# Tuning a nanobody against the antitoxin PasI

The target is PasI (RatB), the ubiquitin-RnfH superfamily antitoxin of a RatAB toxin-antitoxin module from Sporomusaceae.

Target sequence: MKQITIEIQCRLPADKKTLSLQASPGATVAEVLAEAGLTGISEAIVVYNGQAVCPDDKLTADGVIIILPLLCGG

Starting nanobody: EVQLVESGGGTVQPGGSLRLSCEVSGTFIEILLGGWDRQAPGKQRELVATIYINGEIDYADSVKGRFAISRDKDKNTVYLEMNNLKPEDTAVYYCDVITVNLITHRYEESWGQGTQVTVSS

Modelled complex:
């Protein structure tokens, strides 16, 4: 099974980093973020290849995950 | 497709001030994150300042207290006010924005072409 390449750009005020990793097609967003050490992220939007995604969504192709702060302010 | 218009660069003496602008064009476009990176000759690109849609702002240590980032939502423009400029601030400054299209719900990152800032006596 061919691996896919995922670039992860964390664009949070408290945690800014970019890294790249290999995943199996069908790995979930949550699994890939956990492998990257980005577990426990709260109040964030996760974008995969231009679309907002949920932790249980699956990654099917090479691409970019961008992690952004939620819009909501207080 | 999002288009960026950068302006405001130039040459100033040490201690001078400049204001950079980055206007984001496009209908139904919201800026989620805006900011600047800079790259001096022969050096790695470095993050300078970021303003987030939730109102948070982050600065590189080297510019804290001298630079101020702001956003005008009505004009979809991000500004970087640079005060007390030093020779080490000399670089090409690149606007970096992440936007969402409110109709299509597509997210996009866009970079400007770069604006030269030169600080010399």
């Amino acid at each position: 099974m061919k691996q896919i390449t995922i670039e992860i750009q964390c664009r949070l005020p408290a945690d800014k980093k970019t890294l790249s990793l290999q995943a199996s097609p069908g790995a979930t967003v949550a699994e890939v973020l956990a492998e990257a050490g980005l577990t426990g992220i709260s109040e964030a939007i996760v974008v995969y290849n231009g679309q907002a995604v949920c932790p249980d969504d699956k990654l099917t192709a090479d691409g970019v995950i961008i992690i952004l702060p939620l819009l909501c302010g207080g | 497709e999002v288009q960026l218009v950068e302006s405001g660069g130039g040459t100033v003496q040490p201690g001078g001030s400049l204001r950079l602008s980055c206007e984001v064009s496009g209908t139904f476009i919201e800026i989620l994150l805006g900011g600047w990176d800079r790259q001096a000759p022969g050096k790695q690109r470095e993050l300078v300042a970021t303003i987030y849609i939730n109102g948070e702002i982050d600065y590189a240590d080297s510019v804290k207290g001298r630079f101020a980032i702001s956003r005008d939502k009505d004009k979809n423009t991000v500004y970087l006010e640079m005060n007390n400029l030093k020779p080490e601030d000399t670089a090409v400054y690149y606007c970096d924005v992440i936007t969402v299209n409110l109709i299509t719900h597509r997210y996009e990152e866009s970079w400007g072409q770069g604006t030269q800032v030169t600080v010399s006596s």

The nanobody's CDR2 loop rests against target P13, K16, P69 and L71. CDR3 forms two salt bridges with target R11 and reaches across to V47, G50 and L68, while CDR1 also touches R11.

All structures and outcomes here come from computed models and their scoring, not from experiments. Numbering runs sequentially along each chain, with no antibody scheme. Substitutions are always in the binder, and the residues they contact are the target's. The starting design is the first lead.

## 1. What happens with Y to I at position 52, D to N at 58 and R to N at 106?

Y52 lies against L12, P13 and P69, and D58 pairs with K16. R106 hydrogen-bonds to the N49 backbone and touches G50 and Q51.

Prediction: Binding is much weaker, with no reliable placement. Losing a ring and two charges together may be too much.

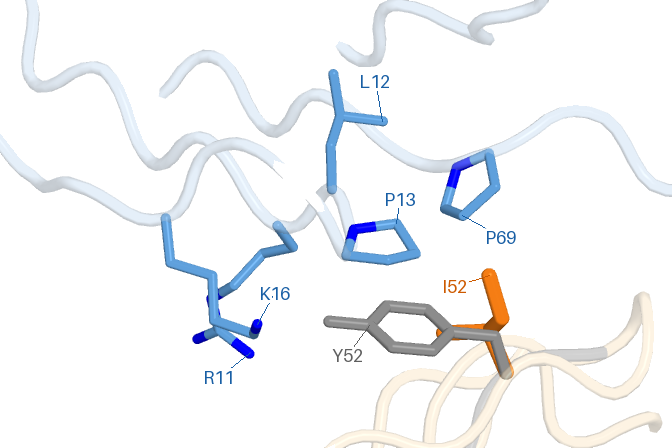
Y to I at position 52, overlaid on the earlier pose near target L12, P13 and P69, with the old side chain gray, the new one orange and target residues blue. In every panel, a dashed line is a polar contact in that particular model; the text follows the consensus of the predictions, so the two can differ.

## 2. What does Y to F at position 107 do?

Y107 covers V47, G50 and L68, and its backbone hydrogen-bonds to that of G50.

Prediction: The score is essentially unchanged, and the lead stays. F107 keeps those contacts and adds I45, suggesting the hydroxyl is dispensable on this nonpolar patch.

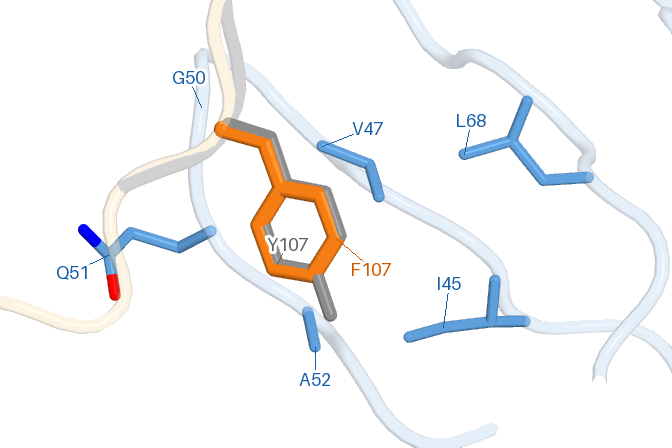
Y to F at position 107, beside target I45, V47, G50 and L68.

## 3. How about R to A at position 106 with Y to G at 107?

These CDR3 neighbors grip the target's N49–Q51 loop.

Prediction: The variant comes out far behind, without a trustworthy pose. Removing both large side chains probably leaves little to hold that loop.

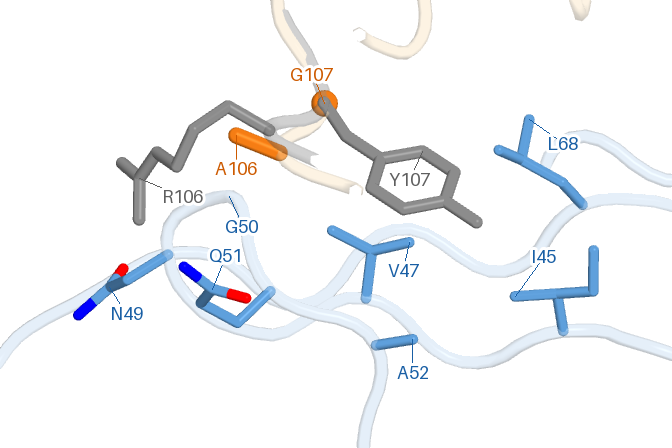
The substitutions at 106 and 107, overlaid on the earlier pose near target V47, N49 and G50.

## 4. What follows from Y to F at position 52, I to F at 53 and R to S at 106?

Y52 meets L12 and both prolines, I53 touches L71, and R106 bonds to N49.

Prediction: The calculation disfavors this variant. Its pose is uncertain, so contacts cannot explain the loss.

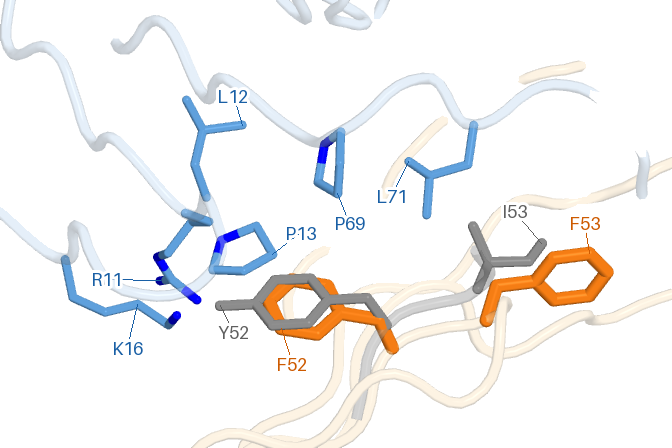
The substitutions at 52 and 53, near target P13, P69 and L71.

## 5. What about Y to R at position 52, E to D at 56 and I to L at 98?

Y52 and E56 share P13, while I98 sits against R11 and L68.

Prediction: Binding weakens sharply, and no dependable pose emerges. An arginine near target R11 and K16 could be repelled, though it is not tested alone.

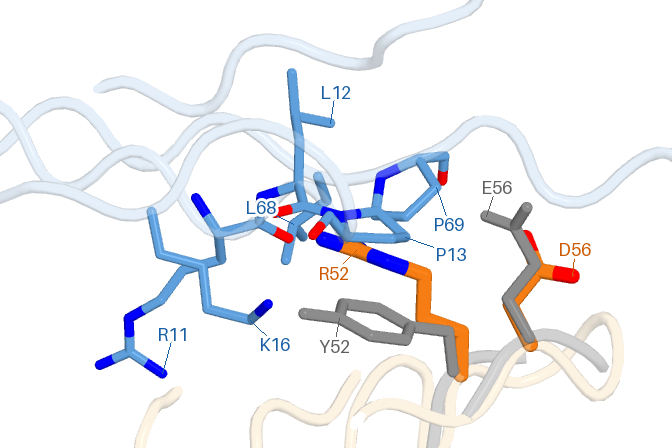
The substitutions at 52 and 56, overlaid on the earlier pose near target R11, P13 and K16.

## 6. How do I to F at position 98, R to H at 106 and Y to N at 107 fare?

The original residues span the target from R11 across L68 to G50.

Prediction: This variant is far inferior by the score, with no settled placement. Crowding at 98 or lost nonpolar cover at 107 could contribute.

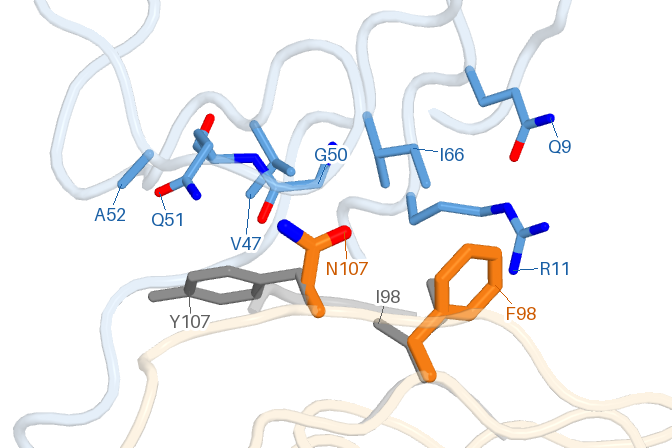
The substitutions at 98 and 107, overlaid on the earlier pose near target R11, V47 and I66.

## 7. What does L to Y at position 33 do?

L33, in CDR1, leans on R11.

Prediction: The variant is about level and is not kept. Y33 touches R11 and L68, but binder R106 loses N49 and G50, and Y107 loses L68. Gains and losses may cancel.

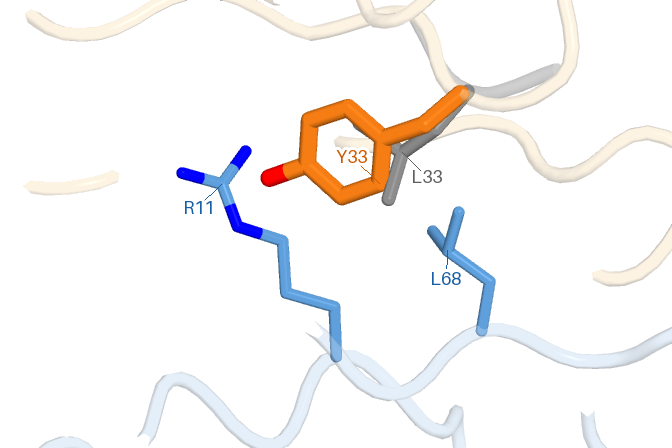
L to Y at position 33, beside target R11 and L68.

## 8. What happens with Y to F at position 52 and I to K at 98?

Y52 contacts L12, P13 and P69, and I98 contacts R11 and L68.

Prediction: Binding is far weaker and the pose unresolved. Lysine would put positive charge beside R11, a plausible cause, though the missing hydroxyl at 52 may also matter.

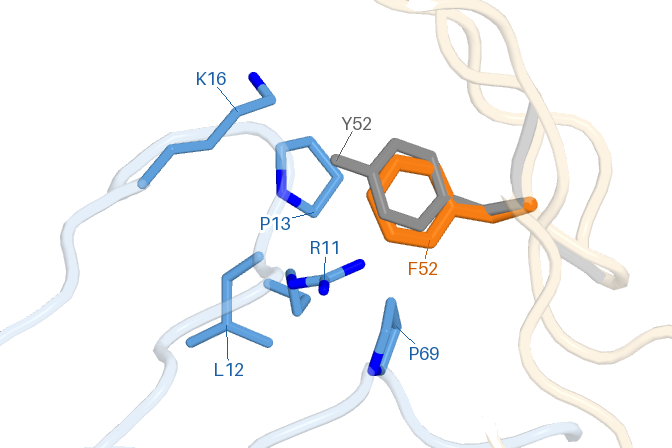
Y to F at position 52, overlaid on the earlier pose near target R11, P13 and P69.

## 9. How about R to N at position 106 with Y to T at 107?

Both original residues contact G50, and Y107 also covers V47 and L68.

Prediction: The calculation strongly disfavors the pair and finds no convincing pose. Small polar side chains probably cover this surface poorly.

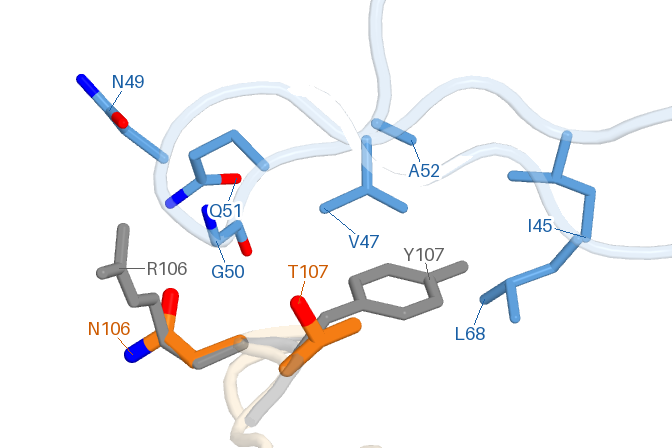
The substitutions at 106 and 107, overlaid on the earlier pose near target V47, G50 and L68.

## 10. What follows from D to T at position 58 and E to D at 109?

D58 forms a salt bridge with K16, and E109 forms one with R11.

Prediction: Binding is stronger, and this variant becomes the current lead. T58 hydrogen-bonds to K16 and touches P13, while the shorter D109 keeps its salt bridge. Binder Y52 leaves L12 and gains a hydrogen bond to the R11 backbone. Threonine's hydroxyl and methyl may suit neighboring lysine and proline, but either substitution could be responsible.

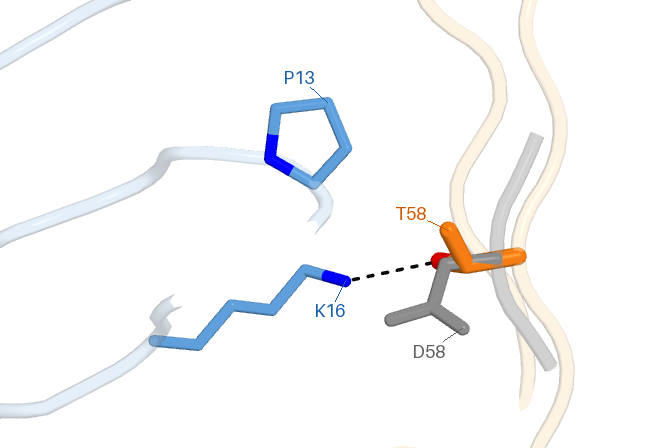
D to T at position 58, beside target P13 and K16.

## 11. What does L to Y at position 33 do in this background?

In the current lead, L33 only grazes R11 and L68.

Prediction: The variant comes out ahead and takes over as lead. Y33 rests against R11, and binder T50 picks up K16. The ring probably fills space that leucine now leaves open, which could explain why this substitution was neutral earlier.

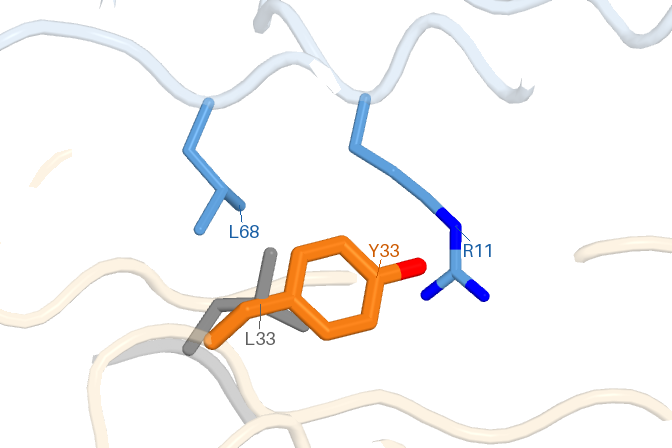
L to Y at position 33, near target R11 and L68.

## 12. What about Y to F at position 33, D to N at 96 and D to E at 109?

All three engage R11, the aspartates through salt bridges.

Prediction: Binding weakens greatly. F33 still touches R11, and E109 keeps the bridge while adding a hydrogen bond to Q9. However, N96 hardly reaches R11, and binder I98 loses I66. Neutralizing position 96 is the likeliest cause, though it is not isolated.

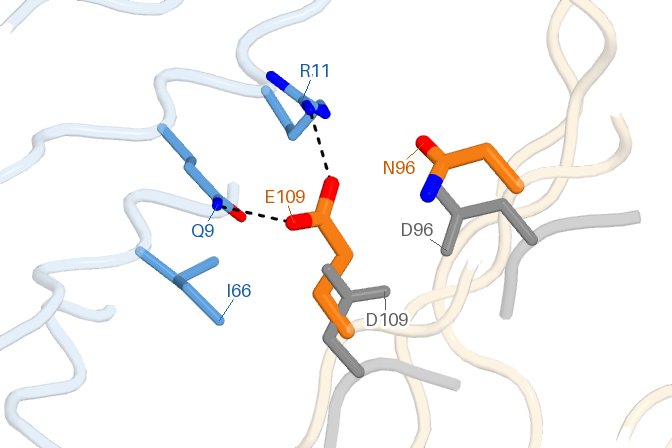
The substitutions at 96 and 109, near target Q9, R11 and I66.

## 13. How does Y to F at position 107 fare in the current lead?

Y107 now touches V47 and G50, with its backbone bond intact.

Prediction: Little changes by the score, so tyrosine stays. F107 makes the same contacts, again suggesting the hydroxyl adds little.

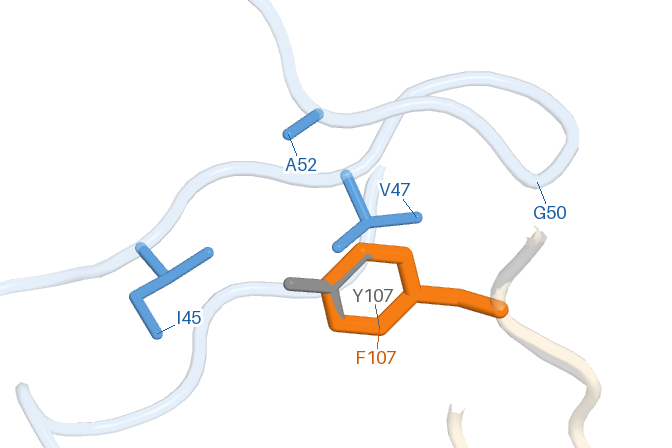
Y to F at position 107, near target V47 and G50.

## 14. What happens with L to D at position 32?

L32 rests on L71.

Prediction: The result is roughly a tie, and the lead is unchanged. D32 makes no lasting contact, while binder Y33 gains L68. The L32 contact seems minor or easily offset.

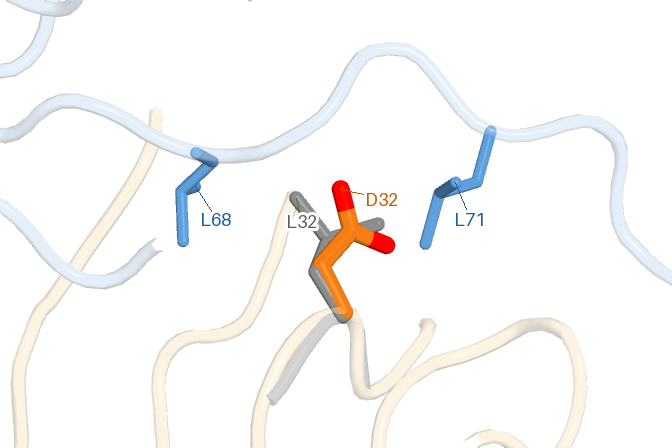
L to D at position 32, near target L68 and L71.

## 15. What about Y to M at position 33, Y to K at 52 and Y to N at 107?

Y33 touches R11. Y52 bonds to the R11 backbone and contacts R11, P13 and P69. Y107 covers V47 and G50.

Prediction: The variant falls far behind and has no credible pose. Losing three rings probably strips away much of the packing.

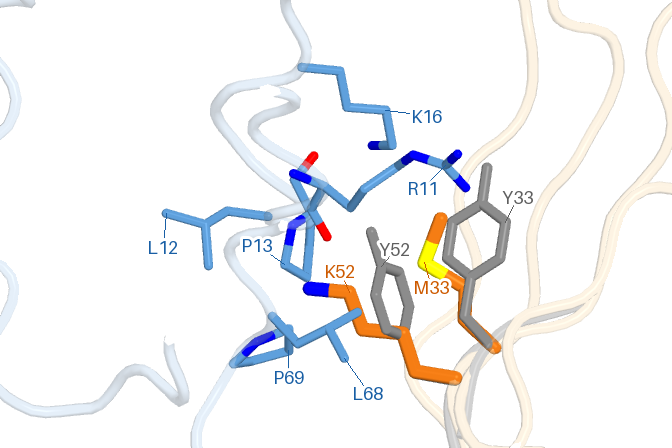
The substitutions at 33 and 52, overlaid on the earlier pose near target R11, P13 and P69.

## 16. How do N to S at position 54, E to V at 56 and Y to F at 107 fare?

N54 brushes L71 and C72, E56 touches P13, and Y107 covers V47 and G50.

Prediction: The calculation favors this variant, making it the current lead. S54 has no persistent contact, V56 keeps P13, and F107 extends to I45 and A52. Since F107 alone was neutral, valine's nonpolar match to proline is a plausible contributor, but the gain may need the combination.

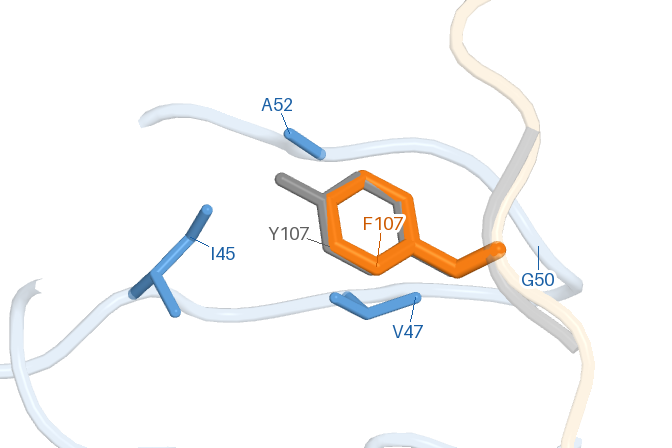
Y to F at position 107, beside target I45, V47, G50 and A52.

## 17. What follows from Y to L at position 33, V to E at 56 and T to S at 58?

Y33 touches R11, V56 and T58 share P13, and T58 bonds to K16.

Prediction: The variant is far inferior by the score. L33 and E56 keep their partners, but S58 holds only the K16 bond. Binder T50 loses K16, and Y52 stops packing against R11. Several small packing losses probably add up.

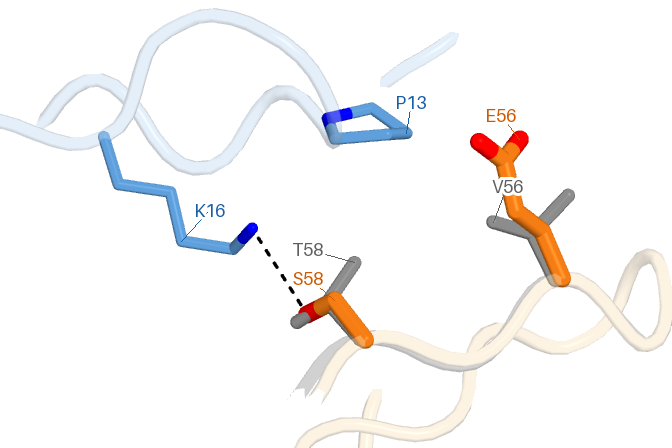
The substitutions at 56 and 58, beside target P13 and K16.

## What this target wants

The best design is variant 16, carrying Y33, S54, V56, T58, F107 and D109. Its predicted binding is far stronger than the starting design's, and the modelled interface is moderately confident.

Final sequence: EVQLVESGGGTVQPGGSLRLSCEVSGTFIEILYGGWDRQAPGKQRELVATIYISGVITYADSVKGRFAISRDKDKNTVYLEMNNLKPEDTAVYYCDVITVNLITHRFEDSWGQGTQVTVSS

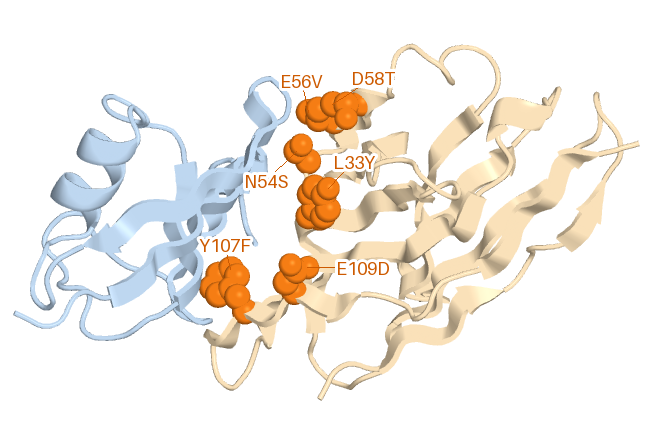
The final complex, with the target pale blue, the binder pale orange and side chains that differ from the start as orange spheres.

The predictions favor surrounding target R11 with binder acids at 96 and 109, tyrosines at 33 and 52, and nonpolar I98, which also reaches I66 and L68. Around target P13 and K16, they favor compact side chains, with V56 supplying nonpolar surface and T58 adding a hydrogen bond. Target V47 and G50 suit an aromatic ring at binder position 107, either Y or F, with R106 alongside bonding to the N49 backbone. Binder position 32 appears more forgiving.

The calculations argue against adding positive charge near target R11, neutralizing binder D96, replacing Y52 or R106, and putting small or polar residues at 107. Each of these was tried only alongside other substitutions, so the individual warnings remain inferences.